# What a nanobody needs to grip HigA

The binder's target surface is built from a short strand near the protein's start and two helices, with a loop leading into the second helix. Oily side chains form much of it, with charged ones around them. The protein is HigA, a HigA family addiction module antidote protein from Erythrobacteraceae. Such proteins are the antitoxin halves of bacterial toxin-antitoxin pairs.

The structures and binding outcomes here all come from computation; none has been measured in the laboratory.

The target chain: MGTATQFRTEHPGHPGRFLKIKLIDERGISVTEAAKALGVARPSLSKLINQRVHLSPEMAVRLEKAFGFPLEAMMQMQTAFDIAEARKKNREIEVQPFQFVGTTSMSQSANREAVR

The starting nanobody: QVQLQESGGGLVQAGGSLRLSCAASGRTSSLFQIGWFRKAPGKEREFVAAIMVFAGIIYYADSVKGRFAFSRDNAKNTVYLQMNSLKPEDTAVYYCVASSEYISDVALAEKYDYWGQGTQVTVSS

Folding the sequences together gives this model.
Amino acid sequence: MGTATQFRTEHPGHPGRFLKIKLIDERGISVTEAAKALGVARPSLSKLINQRVHLSPEMAVRLEKAFGFPLEAMMQMQTAFDIAEARKKNREIEVQPFQFVGTTSMSQSANREAVR
Amino acid sequence: QVQLQESGGGLVQAGGSLRLSCAASGRTSSLFQIGWFRKAPGKEREFVAAIMVFAGIIYYADSVKGRFAFSRDNAKNTVYLQMNSLKPEDTAVYYCVASSEYISDVALAEKYDYWGQGTQVTVSS
Repeated sequence: MGTATQFRTEHPGHPGRFLKIKLIDERGISVTEAAKALGVARPSLSKLINQRVHLSPEMAVRLEKAFGFPLEAMMQMQTAFDIAEARKKNREIEVQPFQFVGTTSMSQSANREAVR
Repeated sequence: QVQLQESGGGLVQAGGSLRLSCAASGRTSSLFQIGWFRKAPGKEREFVAAIMVFAGIIYYADSVKGRFAFSRDNAKNTVYLQMNSLKPEDTAVYYCVASSEYISDVALAEKYDYWGQGTQVTVSS
């Protein structure tokens, strides 16, 4: 529903940085303790906090259940980061628009039907 | 704890511009969202703009979109609201606000933990 909300992205951060601050540093728990609460291996959480892997939807659910970080907010952070990274690579990816048969002019076909 | 101090309010003619500043101090690294609300006489507190700090996403109320610009200077722990094309209906006390928690509906004033003292903006015809 909505009041149209225009947004501008400055420097989208990786969700791992947010988690290091809000989960580890602010709450004063170790990565080991947090991983146990999340039901994951310590290396799995460590990779995320060190920004070496994306935040998965499954991990986002675990974070919501264990620590109350809303699923939507966490996935929005990951999405904003991914969009920013994709825009940096935009011109490196060379892809031409696909030409659908329906976008080929039917008037060209009609024009060519003039004589039979 | 976080403390917020607004500045930059004043009297301006319609069509004019003002830039509000909000300096944050204290445990600012824990902040999730920082923004602006305003309160006009006889009206409810109204959302103006906010930033989701870690994602860098800025939200604007429809009433100010295209006229107001939110920005920040991380080195100074300061956020700004550039207000252009001001109208008499923009007259209000403007509050800098912040939260250490995620707020899914940025317009819910009661979800913001920290409020500045406010700065008056008056737009005359």

Residues are counted straight along each chain, not by an antibody numbering scheme. On the target, the strand is Arg8 to Glu10. The first helix offers Phe18, Ile21 and Lys22, and the second offers Glu72, Ala73, Gln76 and Met77. Phe69 and Pro70 sit in the loop before that second helix. The nanobody can reach this surface with its three variable loops, CDR1, CDR2 and CDR3. At the outset, the model cannot settle on how the starting design docks.

## 1. R27Y/S100W

Is R27Y/S100W a gain-of-affinity pair? No, it is predicted to reduce affinity, and the starting design remains the running best.

R27Y swaps a positive charge in CDR1 for an aromatic ring, and S100W puts a large ring in CDR3 where a small polar side chain was. Neither the old residues nor the new ones have a reliable position against the target, so contacts cannot explain the drop. Nor can the two substitutions be told apart.

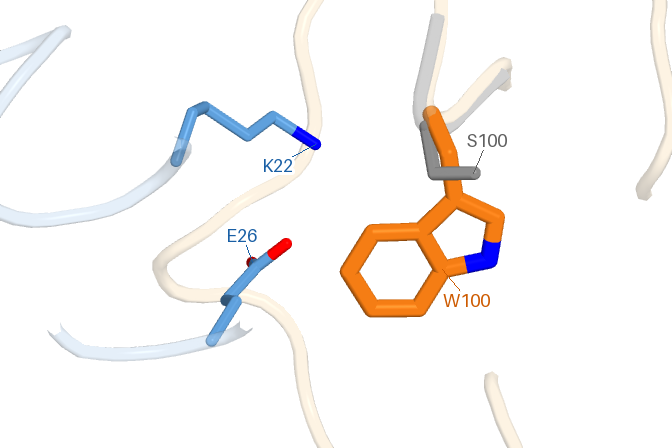
Close-up of S100W from the R27Y/S100W mutant, with the old side chain in gray, the new one in orange, and target residues Lys22 and Glu26 in blue. In every panel, a dashed line is a polar contact in that particular model; a bond that most other predictions lack is treated as absent in the text.

## 2. I57V/I58H

Does I57V/I58H bring about stronger binding than that of the running best? No, binding is predicted to weaken, so the starting design stays in place.

Both residues are in CDR2. I57V trims an oily side chain slightly, while I58H replaces another with a polar ring. The latter is the bigger chemical change, but the pair was made together and the docking is still uncertain. The cause stays open.

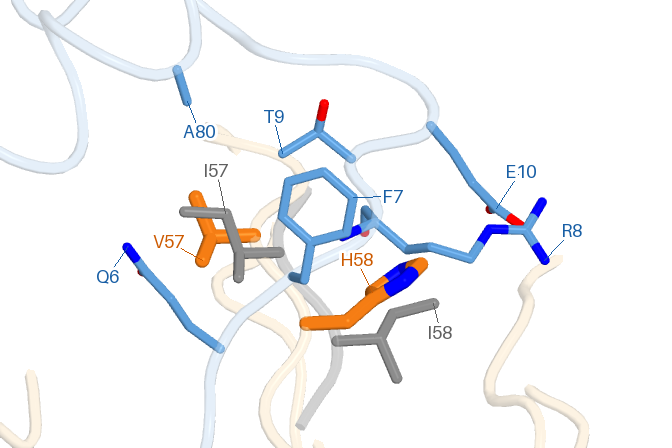
Close-up of I57V/I58H, with target residues Gln6, Phe7, Arg8, Thr9, Glu10 and Ala80 drawn.

## 3. I58L

Does I58L favour binding or disfavour it? Neither, according to the prediction: the mutant is about level with the running best, and it is not carried forward.

Ile58 and its leucine replacement are both oily and equal in size, differing only in where the side chain branches. That similarity may be why little changes, though without a dependable pose there are no contacts to confirm it.

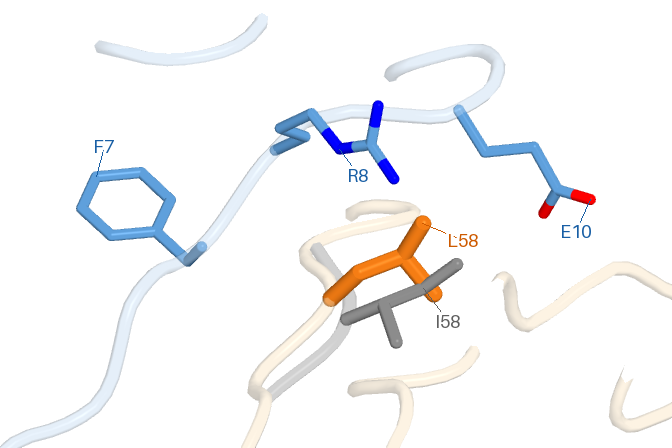
Close-up of I58L, with target residues Phe7, Arg8 and Glu10 drawn.

## 4. F54W/Y102W

Before F54W/Y102W goes on the order sheet: does it hurt binding to the target? No, it is predicted to help, and this mutant becomes the running best.

The docking now comes into focus. Trp54, in CDR2, lies against Phe18, Ile21 and Met77, bridging the two target helices. Trp102, in CDR3, rests on Pro70 and Ala73. Phe54 and Tyr102 had no reliable placement, so there is no before-and-after comparison of contacts. A plausible reading is that broad aromatic rings suit this oily surface, but the credit belongs to the pair.

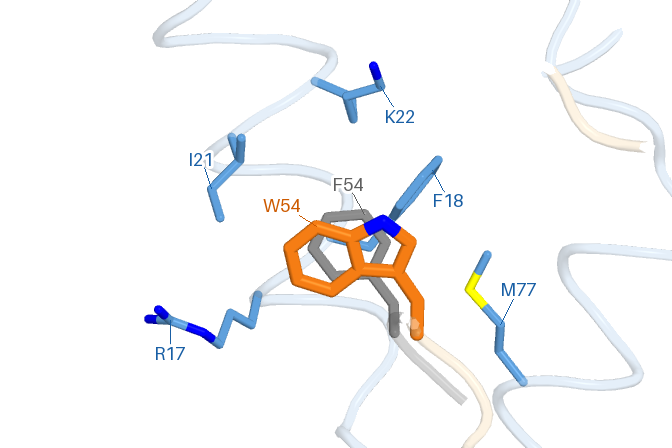
Close-up of F54W from the F54W/Y102W mutant, with target residues Arg17, Phe18, Ile21, Lys22 and Met77 drawn.

## 5. F32W/S104K

Categorise F32W/S104K: affinity-enhancing, affinity-reducing, or affinity-neutral? Affinity-enhancing, and by a large margin in the prediction. Both substitutions are carried forward.

In CDR1, Phe32 touches only Phe18. Trp32 keeps that contact and adds Pro70, Ala73 and Met77. In CDR3, Ser104 has no lasting contact with the target, whereas Lys104 forms a salt bridge with Glu72. Trp54 also gains Lys22, while a hydrogen bond from the backbone of the binder's Ser30 to Lys22 disappears.

More oily contact and a pairing of opposite charges both fit the gain. How much each contributes is unknown.

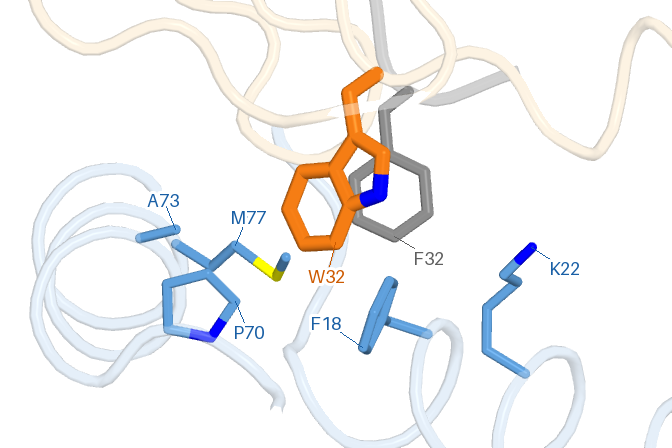
Close-up of F32W from the F32W/S104K mutant, with target residues Phe18, Lys22, Pro70, Ala73 and Met77 drawn.

## 6. W54M

What is the verdict on W54M: a help, a hindrance, or neither for binding the target? A hindrance, the model predicts, and Trp54 stays.

Trp54 spans Phe18, Ile21, Lys22 and Met77. Met54 holds on to Phe18 alone. Methionine is oily too, so oiliness by itself does not seem to be enough here; the likely loss is the broad, flat ring that reaches several neighbours at once.

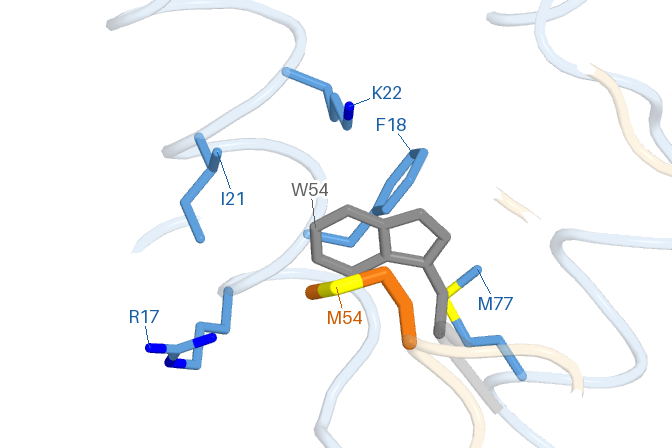
Close-up of W54M, with target residues Arg17, Phe18, Ile21, Lys22 and Met77 drawn.

## 7. G56T

Is G56T a gain-of-affinity substitution? No, it is predicted to reduce affinity, and the running best is unchanged.

Gly56, in CDR2, has no side chain, and its backbone hydrogen-bonds with the backbone of Glu10 on the target's strand. In the mutant that bond is gone. Thr56 makes only glancing contact with Arg8, Thr9, Pro12 and Gly13. The added bulk probably interferes with the close approach of the two backbones, and the new side chain finds little in return.

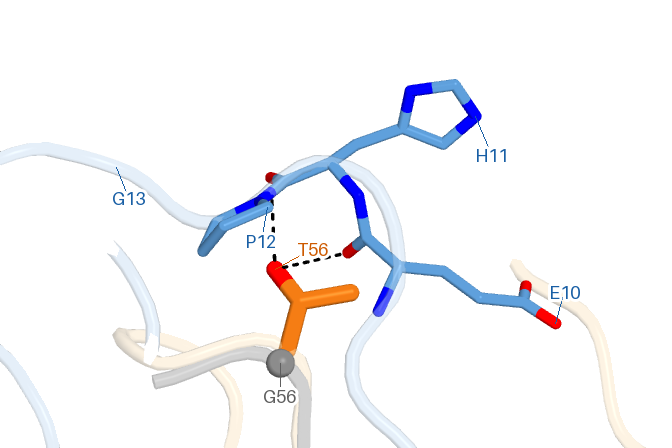
Close-up of G56T, with target residues Glu10, His11, Pro12 and Gly13 drawn.

## 8. R27M

Does R27M bring about stronger binding than the running best? No; predicted binding is about the same, and Arg27 is retained.

This CDR1 position has no lasting contact with the target, either as arginine or as methionine. Exchanging a charged side chain for an oily one therefore appears to matter little here. That does not settle what tyrosine did at the same position in the first mutant, where a second substitution came with it.

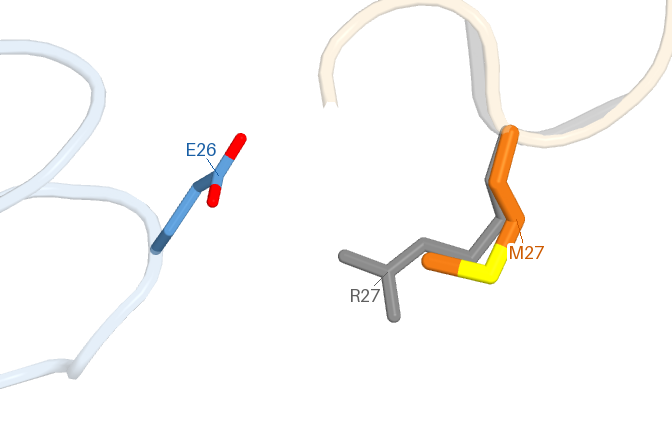
Close-up of R27M, with target residue Glu26 drawn.

## 9. W54F/A55L

Does W54F/A55L favour binding or disfavour it? It disfavours it strongly in the prediction, and neither substitution is kept.

Phe54 still touches Phe18, Lys22 and Met77 but loses Ile21. Next to it in CDR2, Leu55 keeps Ala55's contact with Met77 and adds Gln76. Other contacts shift as well: Met52 loses Ala73 and Ile58 loses Glu10, while the Ser30 backbone regains its hydrogen bond to Lys22.

The larger leucine may push the loop out of its preferred fit, but this mutant cannot separate that effect from the smaller ring at 54.

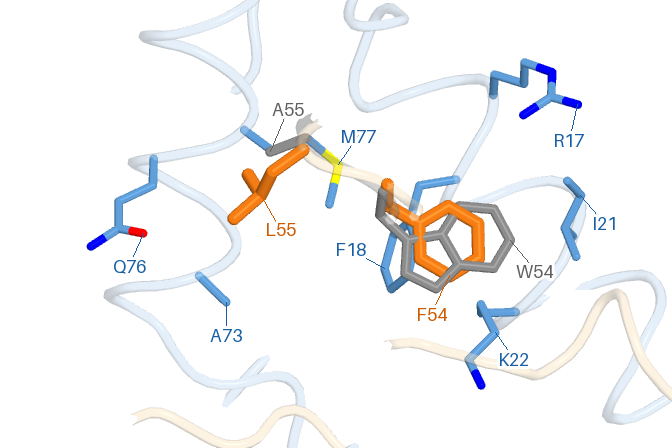
Close-up of W54F/A55L, with target residues Arg17, Phe18, Ile21, Lys22, Ala73, Gln76 and Met77 drawn.

## 10. M52F

Before M52F goes on the order sheet: does it hurt binding to the target? No, it is predicted to improve it, and Phe52 joins the running best.

Met52, in CDR2, already touches Ala73 and Met77, and Phe52 touches the same two. Nearby, Trp32 gives up Ala73 and picks up Phe69. With the direct partners unchanged, the contact list explains the gain only in part; an aromatic ring may simply cover this oily patch better than methionine's flexible chain.

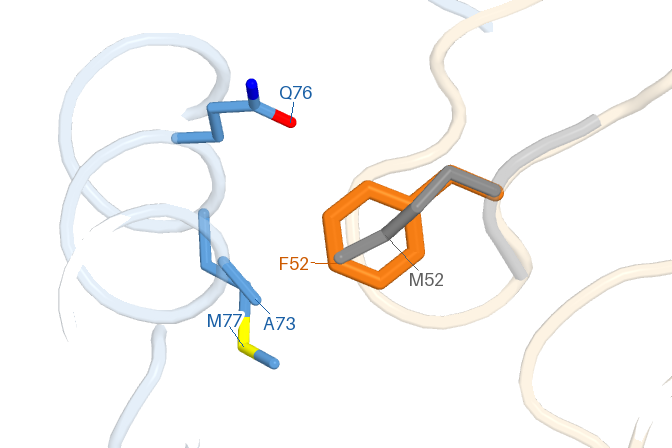
Close-up of M52F, with target residues Ala73, Gln76 and Met77 drawn.

## 11. W54F/W102Y

Categorise W54F/W102Y: affinity-enhancing, affinity-reducing, or affinity-neutral? Affinity-reducing, with a large predicted loss. Both tryptophans stay.

Phe54 again loses Ile21 while keeping Phe18, Lys22 and Met77. Tyr102 keeps Pro70 and Ala73 and gains a hydrogen bond to Gln76, but loses the contact Trp102 made with Glu72. The new hydrogen bond evidently does not make up for two smaller rings, though the pair alone cannot show which one costs more.

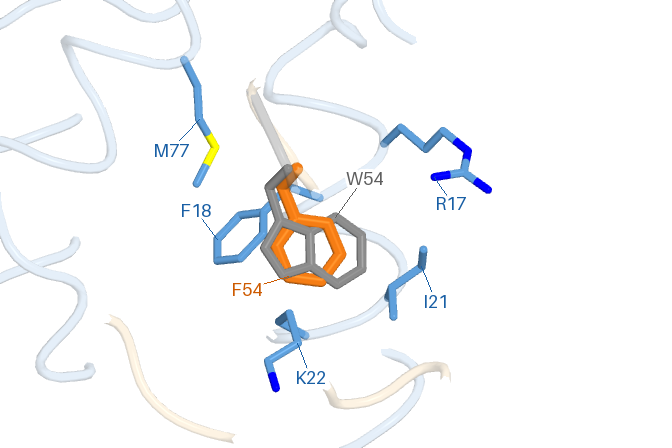
Close-up of W54F from the W54F/W102Y mutant, with target residues Arg17, Phe18, Ile21, Lys22 and Met77 drawn.

## 12. F52H/V106G

What is the verdict on F52H/V106G: a help, a hindrance, or neither? A serious hindrance, by prediction, and the running best stands.

His52 loses Phe52's contacts with Ala73 and Met77 and only grazes Gln76. Trp32 also loses Phe69. Val106, in CDR3, has no lasting target contact before or after becoming glycine. Putting a polar ring against an oily patch is a likely part of the problem, but V106G could also matter indirectly, for instance by loosening the loop.

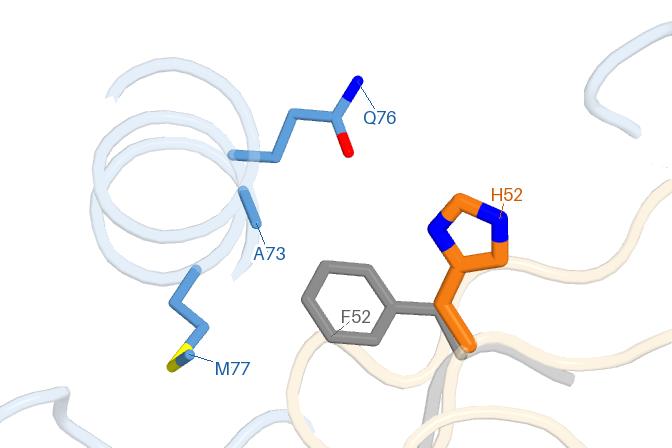
Close-up of F52H from the F52H/V106G mutant, with target residues Ala73, Gln76 and Met77 drawn.

## 13. F52N

Is F52N a gain-of-affinity substitution? No, it is predicted to reduce affinity, so Phe52 remains.

Asn52 trades the oily contacts with Ala73 and Met77 for a hydrogen bond to Gln76. The binder's Tyr59 and Trp102 gain hydrogen bonds to Gln76 too, and Trp32 swaps Phe69 for Ala73. Even with these polar gains the mutant falls behind, which suggests that oily cover matters more at this position.

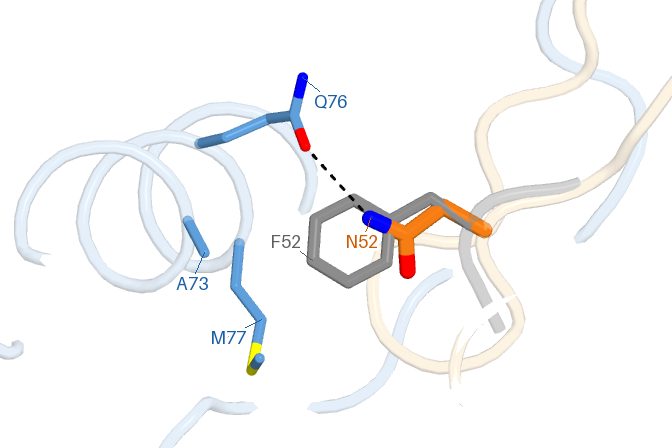
Close-up of F52N, with target residues Ala73, Gln76 and Met77 drawn.

## 14. E101D

Does E101D bring about stronger binding than the running best? No; the prediction puts the two about level, and Glu101 is kept.

Aspartate carries the same negative charge on a shorter side chain. Neither version of this CDR3 residue has a lasting contact with the target, which fits the lack of effect.

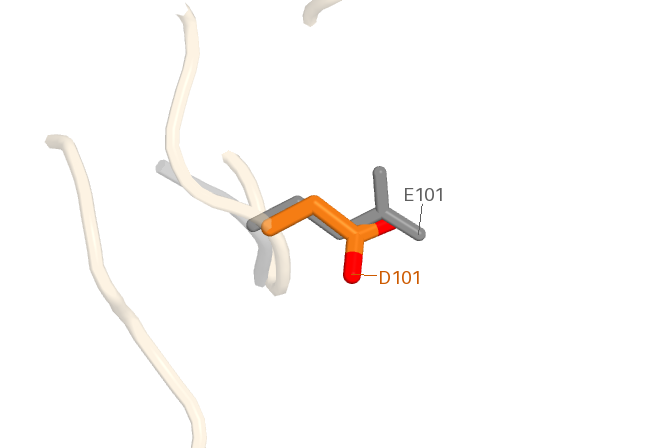
Close-up of E101D, with no target residue near enough to be drawn.

## 15. W54F

Does W54F, on its own this time, favour binding or disfavour it? It disfavours it in the prediction, and Trp54 stays.

Phe54 keeps Phe18, Lys22 and Met77, and the one listed loss is Ile21. The smaller ring probably covers less of the first helix. Made in the same background, W54F/W102Y fell much further, which suggests that W102Y adds a cost of its own.

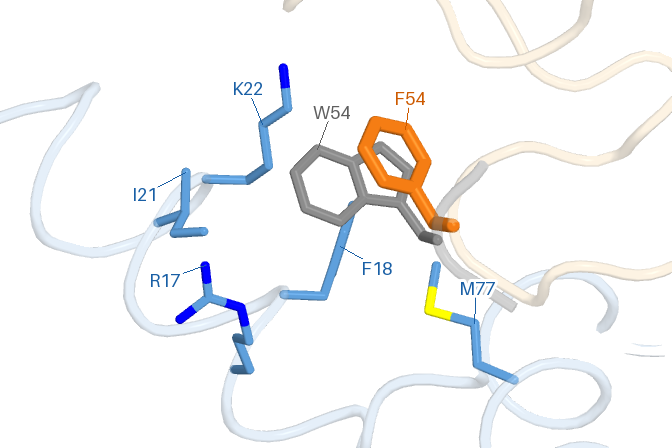
Close-up of W54F, with target residues Arg17, Phe18, Ile21, Lys22 and Met77 drawn.

## The design that comes out on top

The overall best is the mutant that took on M52F, on top of F54W/Y102W and F32W/S104K. It is predicted to bind far better than the starting design, with a confidently modelled interface.

The final nanobody: QVQLQESGGGLVQAGGSLRLSCAASGRTSSLWQIGWFRKAPGKEREFVAAIFVWAGIIYYADSVKGRFAFSRDNAKNTVYLQMNSLKPEDTAVYYCVASSEWIKDVALAEKYDYWGQGTQVTVSS

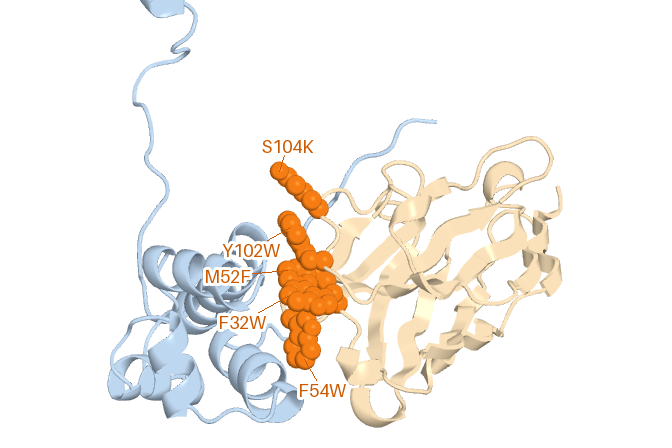
The whole final complex, with the target in pale blue, the binder in pale orange, and the side chains that differ from the start shown as orange spheres.

## What this target wants from a binder

The predictions favour a cluster of broad aromatic side chains over the oily ground between the two helices. Position 54 is the best tested: tryptophan reaches Phe18, Ile21, Lys22 and Met77, and both phenylalanine and methionine do worse. Position 52 favours phenylalanine against Ala73 and Met77. Methionine is weaker there, asparagine costs affinity, and histidine did badly in a pair.

Tryptophan also looks right at 32, against Phe18, Phe69 and Met77, and at 102, against Pro70, Glu72 and Ala73. The evidence for these two is less direct, because each arrived with a partner. The same caution applies to Lys104, whose positive charge suits Glu72.

Along the target's strand, the predictions favour keeping Gly56 free of a side chain so that its backbone can pair with Glu10. Ile58 pairs with Arg8 in the same backbone-to-backbone way; leucine is tolerated there, while histidine was tried only in a losing pair. Ala55 packs on Met77, and enlarging it is a risk, though not one tested alone.

What to avoid, then, is shrinking the ring at 54, putting polar groups at 52, or adding bulk at 56. Positions 27 and 101 make no lasting contact, and the single substitutions tried there changed little, so they look like poor places to seek affinity.